# Substitutions in a minibinder against heterogeneous nuclear ribonucleoprotein L

The target is an RRM domain of human heterogeneous nuclear ribonucleoprotein L.

Target sequence: RIQHPSNVLHFFNAPLEVTEENFFEICDELGVKRPSSVKVFSGKSERSSSGLLEWESKSDALETLGFLNHYQMKNPNGPYPYTLKLCFS

Starting binder sequence: SEELRRRIAISSRLAELLAGYVRNHDELTDELVRDYGLTAQRYVRFFNAKIDRAAPGASGEDRRLMRELRRVLARIGRIAREFLRIYAARQQ

Modelled complex:
């Protein structure tokens, strides 16, 4: 039994005002491909955001999962960073 | 440092994920077996290079954490080689 590989990752626990550009900056920093699509879900939480990131291939998604999971995203409203969580969609 | 501890934890979870995929490789296409092996190799090369650059002047604690991270990266490397062995066998 394995987790189904996907070209789409769910992200969780990002800042409420997270943007596509924020993800691009992180990907550039870590040397992985930028997602081809970013969708931020609204109305799920008052504290953090979630959504979807998509690449052209399952391999790009796996690479991003490995490099970006638990990335410490800046918190503009407080002292503690948001720990980005990722999983296959 | 806390960055090293986080990278160890992330790499350990990645190793577990990849180990599950290699145990169940019959559920993966030839292309995924190949690409997961290559992706794991790239991950290992990237973070070993970061350790190599940071090692001069590192504190005793950070040197210990770097050794631990290298052990986890070595585990990922062994899994990567297994993926590529399976791929090569499939191509015969």

All structures and binding effects described here are computed rather than measured.

## Val7 and Tyr42

When valine in place of Arg7 and tyrosine in place of Arg42 enter the starting binder, predicted binding declines sharply. Originally, Arg7 hydrogen-bonds to the backbone of target Gly66 and Phe67, while Arg42 bonds to the backbone of target Gly31 and forms a salt bridge with target Glu63. Neither replacement offers arginine's charge or multiple donors, but the variant cannot be placed reliably, so its contacts are unknown.

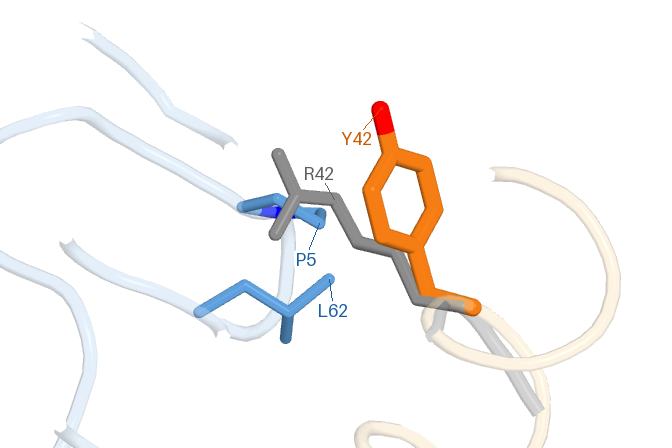
Tyrosine in place of Arg42, with target Pro5 and Leu62 and the old binder laid onto the new pose (old side chain gray, new orange, target residues blue). Each close-up shows one of several predicted models, with close polar atoms joined by dashes; only those that persist from model to model count as bonds in the text.

## Ser20

With serine in place of Gly20, the binder is predicted to grip the target about as well as before. Glycine only grazes target Ile2, and serine stays just as peripheral beside target Arg1 and Ile2. The starting design is retained.

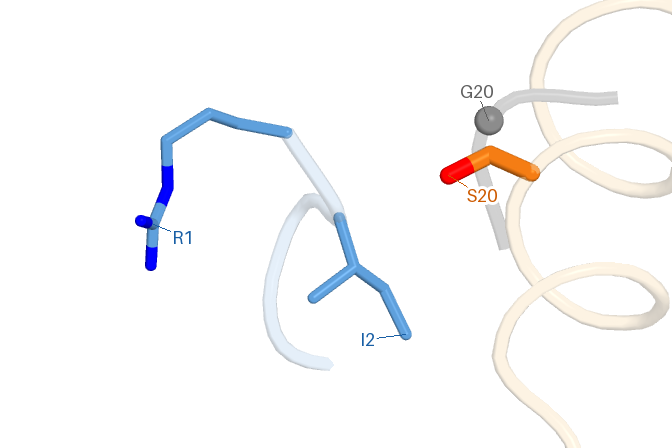
Serine in place of Gly20, with target Arg1 and Ile2.

## Asn21 and Met36

For asparagine in place of Tyr21 and methionine in place of Tyr36, we expect weaker binding than the starting design's. Asn21 still hydrogen-bonds to the backbone of target Gln3 and touches Pro5, but loses target Ile2. Met36 keeps target Leu62 and trades Ser59 for Pro5. Removing two aromatic rings may loosen the packing, although their effects cannot be separated.

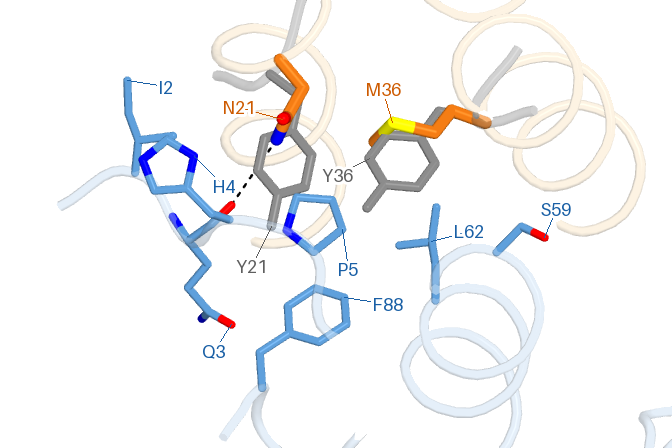
Asparagine and methionine in place of Tyr21 and Tyr36, with target Ile2, Gln3, Pro5, Ser59 and Leu62.

## Trp21 and Tyr27

As for tryptophan in place of Tyr21 and tyrosine in place of Glu27, the modelled binder holds more loosely. Tyr21 rests against target Ile2 and Pro5, whereas Glu27 scarcely reaches the target. Crowding at position 21 is plausible, but no dependable structure of the complex emerges to support it.

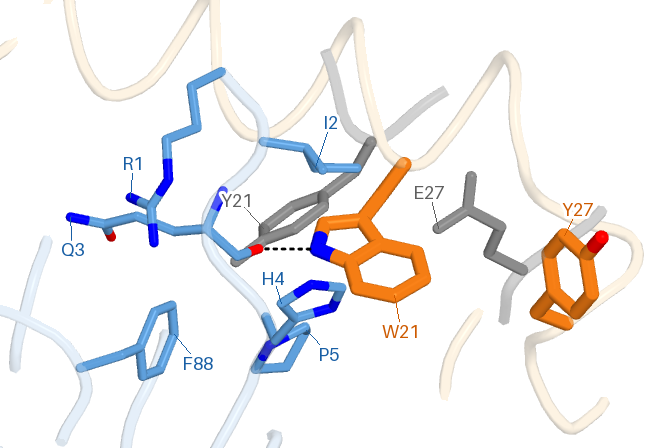
Tryptophan and tyrosine in place of Tyr21 and Glu27, with target Arg1 through Pro5 and Phe88.

## Thr10 and Met13

When threonine in place of Ile10 and methionine in place of Arg13 are introduced into the binder's first helix, predicted binding improves greatly. Isoleucine simply leans on target His70, whereas threonine hydrogen-bonds to it and packs against target Asn69. Arg13 only skims target His70, and Met13 makes no persistent contact. A small hydroxyl-bearing side chain probably suits this polar patch, though removing the arginine may also help. This variant becomes the best design so far.

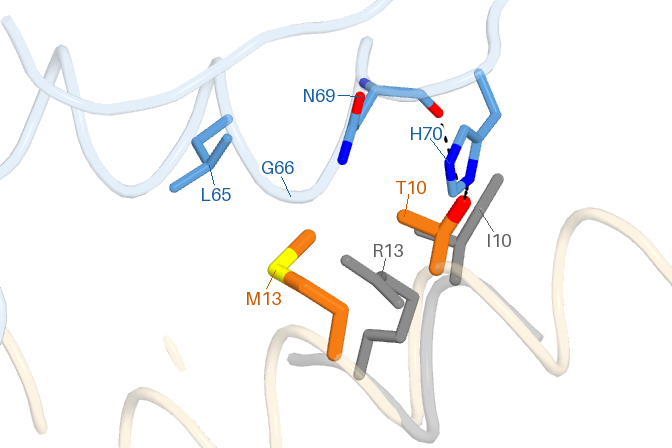
Threonine and methionine in place of Ile10 and Arg13, with target Leu65, Gly66, Asn69 and His70.

## Trp24

With tryptophan in place of Asn24, the binder's predicted grip is worse than that of the best design so far. Asparagine hardly meets target Ile2, while the indole covers target Ile2, His4 and Pro5. Binder Tyr21 loses its packing against target Gln3, suggesting that the added bulk disturbs a neighbour.

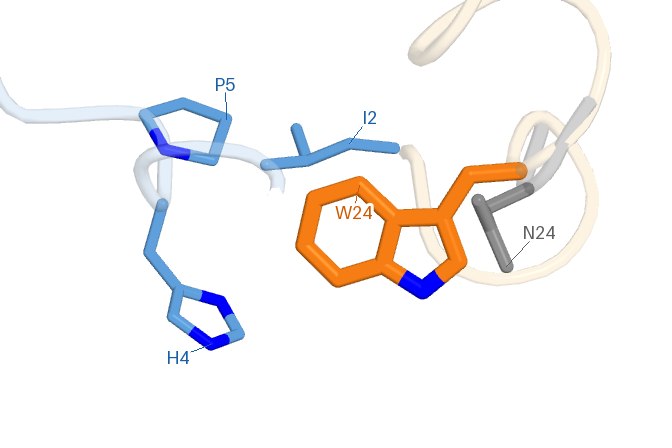
Tryptophan in place of Asn24, with target Ile2, His4 and Pro5.

## Tyr20 and His35

For tyrosine in place of Gly20 and histidine in place of Asp35, we expect much weaker binding. Gly20 lies near target Ile2, and Asp35 rests on target Ser59. Either ring might be hard to accommodate, but without a trustworthy bound arrangement the cause remains open.

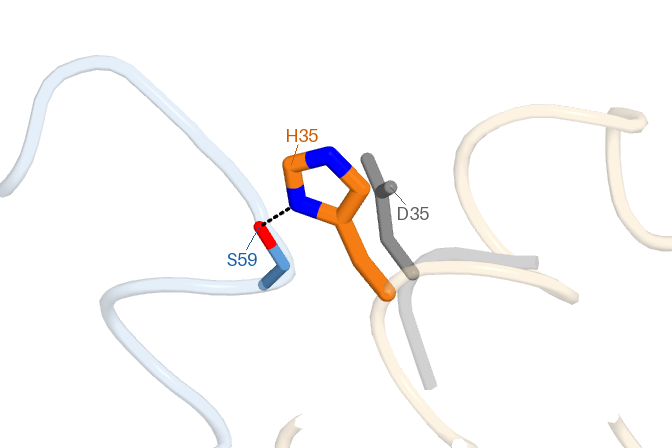
Histidine in place of Asp35, with target Ser59.

## Leu7

As for leucine in place of Arg7, the variant is predicted to bind far more loosely. The hydrogen bonds to the backbone of target Gly66 and Phe67 disappear, and leucine finds no lasting contact. Because this substitution stands alone, it points to Arg7 as an anchor: a hydrocarbon side chain cannot donate hydrogen bonds to backbone carbonyls.

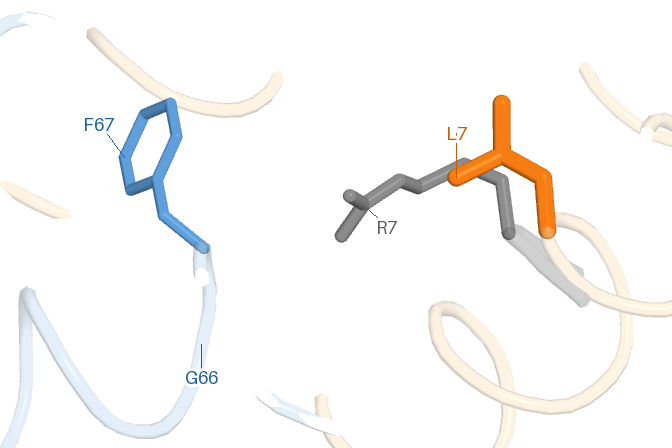
Leucine in place of Arg7, with target Gly66 and Phe67.

## Phe36

When phenylalanine in place of Tyr36 is introduced into the binder's second helix, computed binding improves. The ring keeps target Ser59 and Leu62 and adds target Pro5. Shedding the hydroxyl probably lets it settle better against this largely nonpolar surface. Phe36 is carried forward.

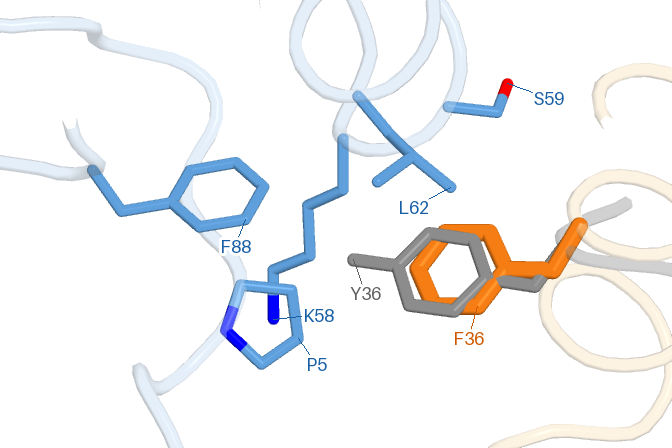
Phenylalanine in place of Tyr36, with target Pro5, Lys58, Ser59, Leu62 and Phe88.

## Asp20 and Phe43

With aspartate in place of Gly20 and phenylalanine in place of Tyr43, the predicted grip is about the same. Asp20 reaches target Arg1, and Phe43 lies on target Gly66 and Phe67 just as tyrosine does, so the hydroxyl appears dispensable. Neither substitution is kept.

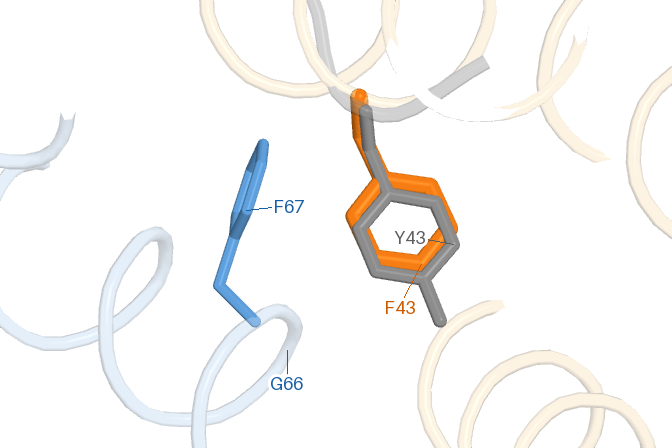
Phenylalanine in place of Tyr43, with target Gly66 and Phe67.

## Val20

For valine in place of Gly20, we expect binding on par with the best design so far. Valine turns a glancing contact with target Ile2 into firmer packing, but this apparently adds little, and glycine stays.

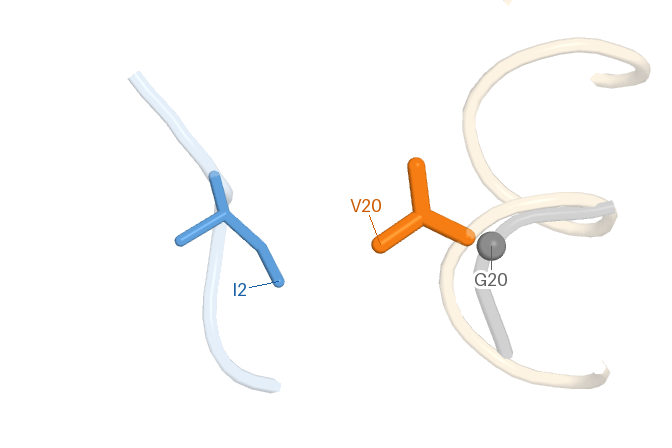
Valine in place of Gly20, with target Ile2.

## Met42 and Phe43

As for methionine in place of Arg42 and phenylalanine in place of Tyr43, modelled binding is essentially unchanged. Phe43 preserves the ring contacts, while Met42 gives up the salt bridge to target Glu63 and the backbone bond to target Gly31. The contacts do not explain why this costs so little. The pair is not adopted.

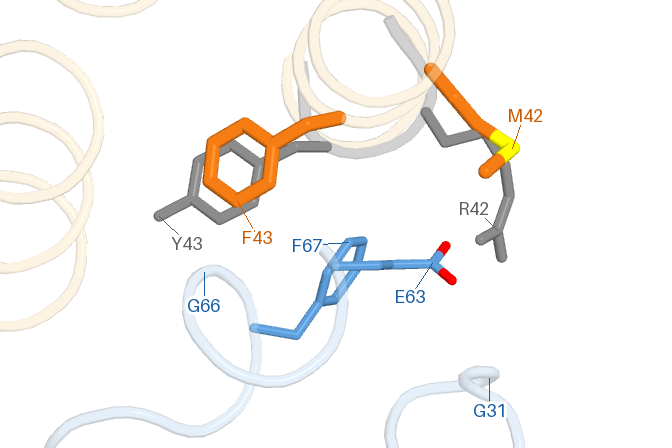
Methionine and phenylalanine in place of Arg42 and Tyr43, with target Gly31, Glu63, Gly66 and Phe67.

## Asp6 and Ala20

When aspartate in place of Arg6 and alanine in place of Gly20 are introduced, predicted binding improves slightly. Binder position 6 shifts from target Gln72 to His70, Ala20 meets target Ile2, and binder Thr10 gains a hydrogen bond to target Asn69. Alanine also favors a helix more than glycine does, so either substitution could contribute. Both are carried forward.

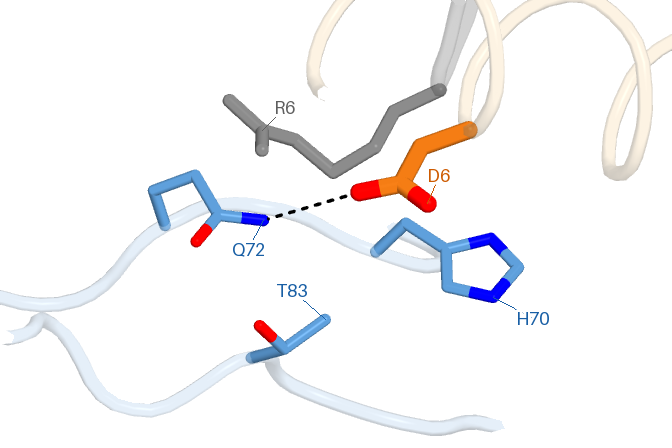
Aspartate in place of Arg6, with target His70, Gln72 and Thr83.

## Glu9 and Ile39

With glutamate in place of Ala9 and isoleucine in place of Thr39, the computed grip stays about level. Glu9 lies against target His70, and Ile39 touches target Ser59 as well as Glu63. Binder Asp6 loses target His70, however, so gains and losses may cancel. Neither is retained.

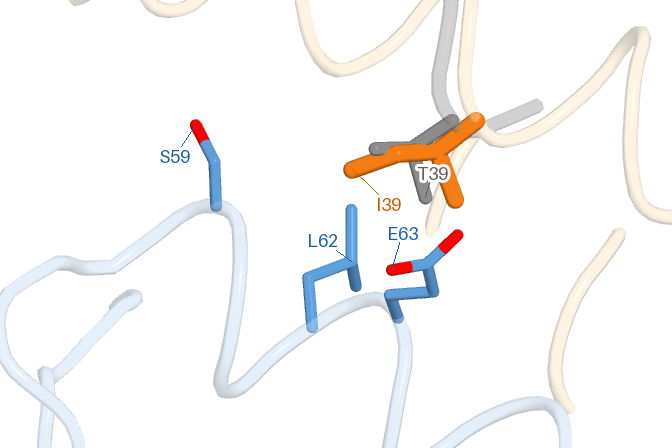
Isoleucine in place of Thr39, with target Ser59, Leu62 and Glu63.

## Ile43

For isoleucine in place of Tyr43, we expect far weaker binding. Isoleucine keeps target Phe67 but loses Gly66. Glycine leaves a flat patch on the target helix, which the ring of tyrosine or phenylalanine seems to cover better than a shorter, branched side chain can.

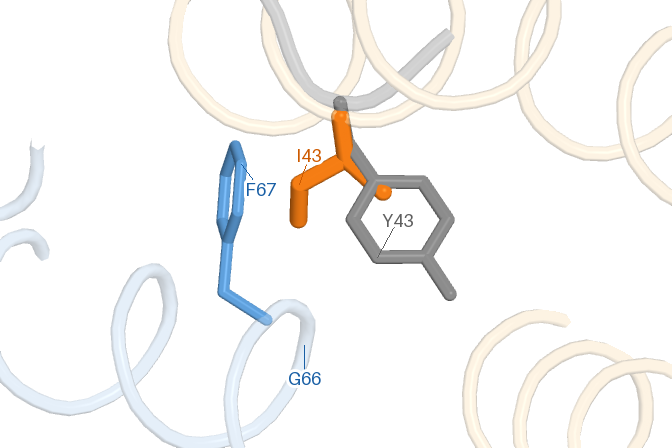
Isoleucine in place of Tyr43, with target Gly66 and Phe67.

## Tyr32 and Phe42

As for tyrosine in place of Leu32 and phenylalanine in place of Arg42, predicted binding is looser. Tyr32 stays on target Lys58 and adds a hydrogen bond to its backbone. Phe42 touches target Glu63 and Phe67 but forfeits the salt bridge and the backbone bonds to target Leu30 and Gly31. Since the Met42 variant tolerates losing arginine, a poor fit of either new ring may matter more than the missing bonds.

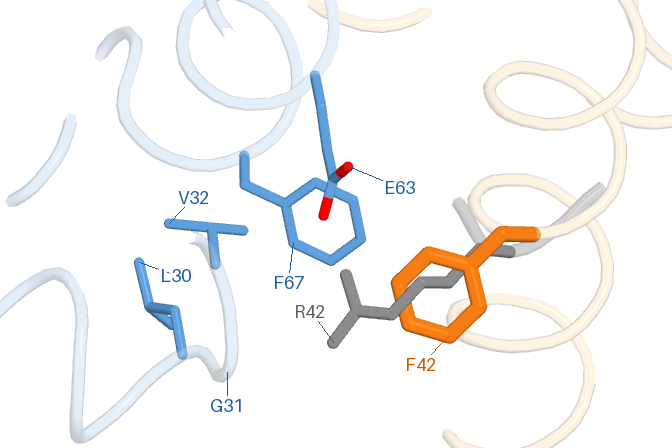
Phenylalanine in place of Arg42, with target Leu30, Gly31, Val32, Glu63 and Phe67.

## The design with Asp6, Thr10, Met13, Ala20 and Phe36

The best design overall carries these five substitutions and is predicted to bind far better than the start, with a confidently modelled interface.

Final binder sequence: SEELRDRIATSSMLAELLAAYVRNHDELTDELVRDFGLTAQRYVRFFNAKIDRAAPGASGEDRRLMRELRRVLARIGRIAREFLRIYAARQQ

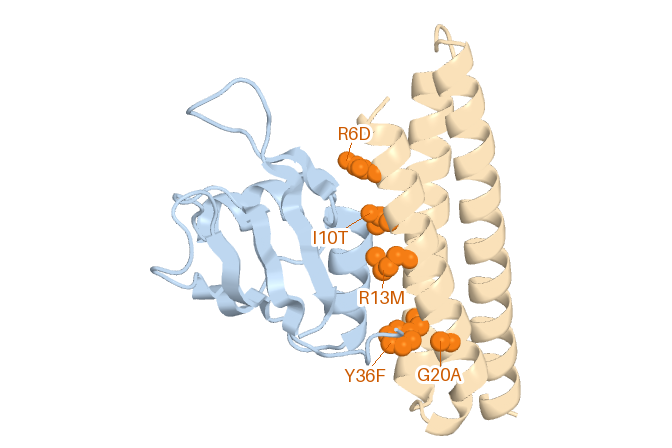
The final complex, with the target pale blue, the binder pale orange and side chains that differ from the start as orange spheres.

The predictions favor a binder that engages target Gly66 and Phe67 in two ways, through an arginine at position 7 that bonds to their backbone and an aromatic ring at 43 that covers them. They also favor phenylalanine at 36 against target Pro5, Ser59 and Leu62, and threonine at 10 beside target Asn69 and His70, assessed together with methionine at 13. Aspartate at 6 paired with alanine at 20 adds a little.

Binder position 20 accepts several small side chains, and 42 tolerates methionine alongside Phe43. Tyrosine remains the safest choice at 21, although its replacements appear only in pairs. The predictions argue against aliphatic side chains at 7 or 43 and tryptophan at 24 and, less certainly, against new rings at 20, 27, 32, 35 or 42.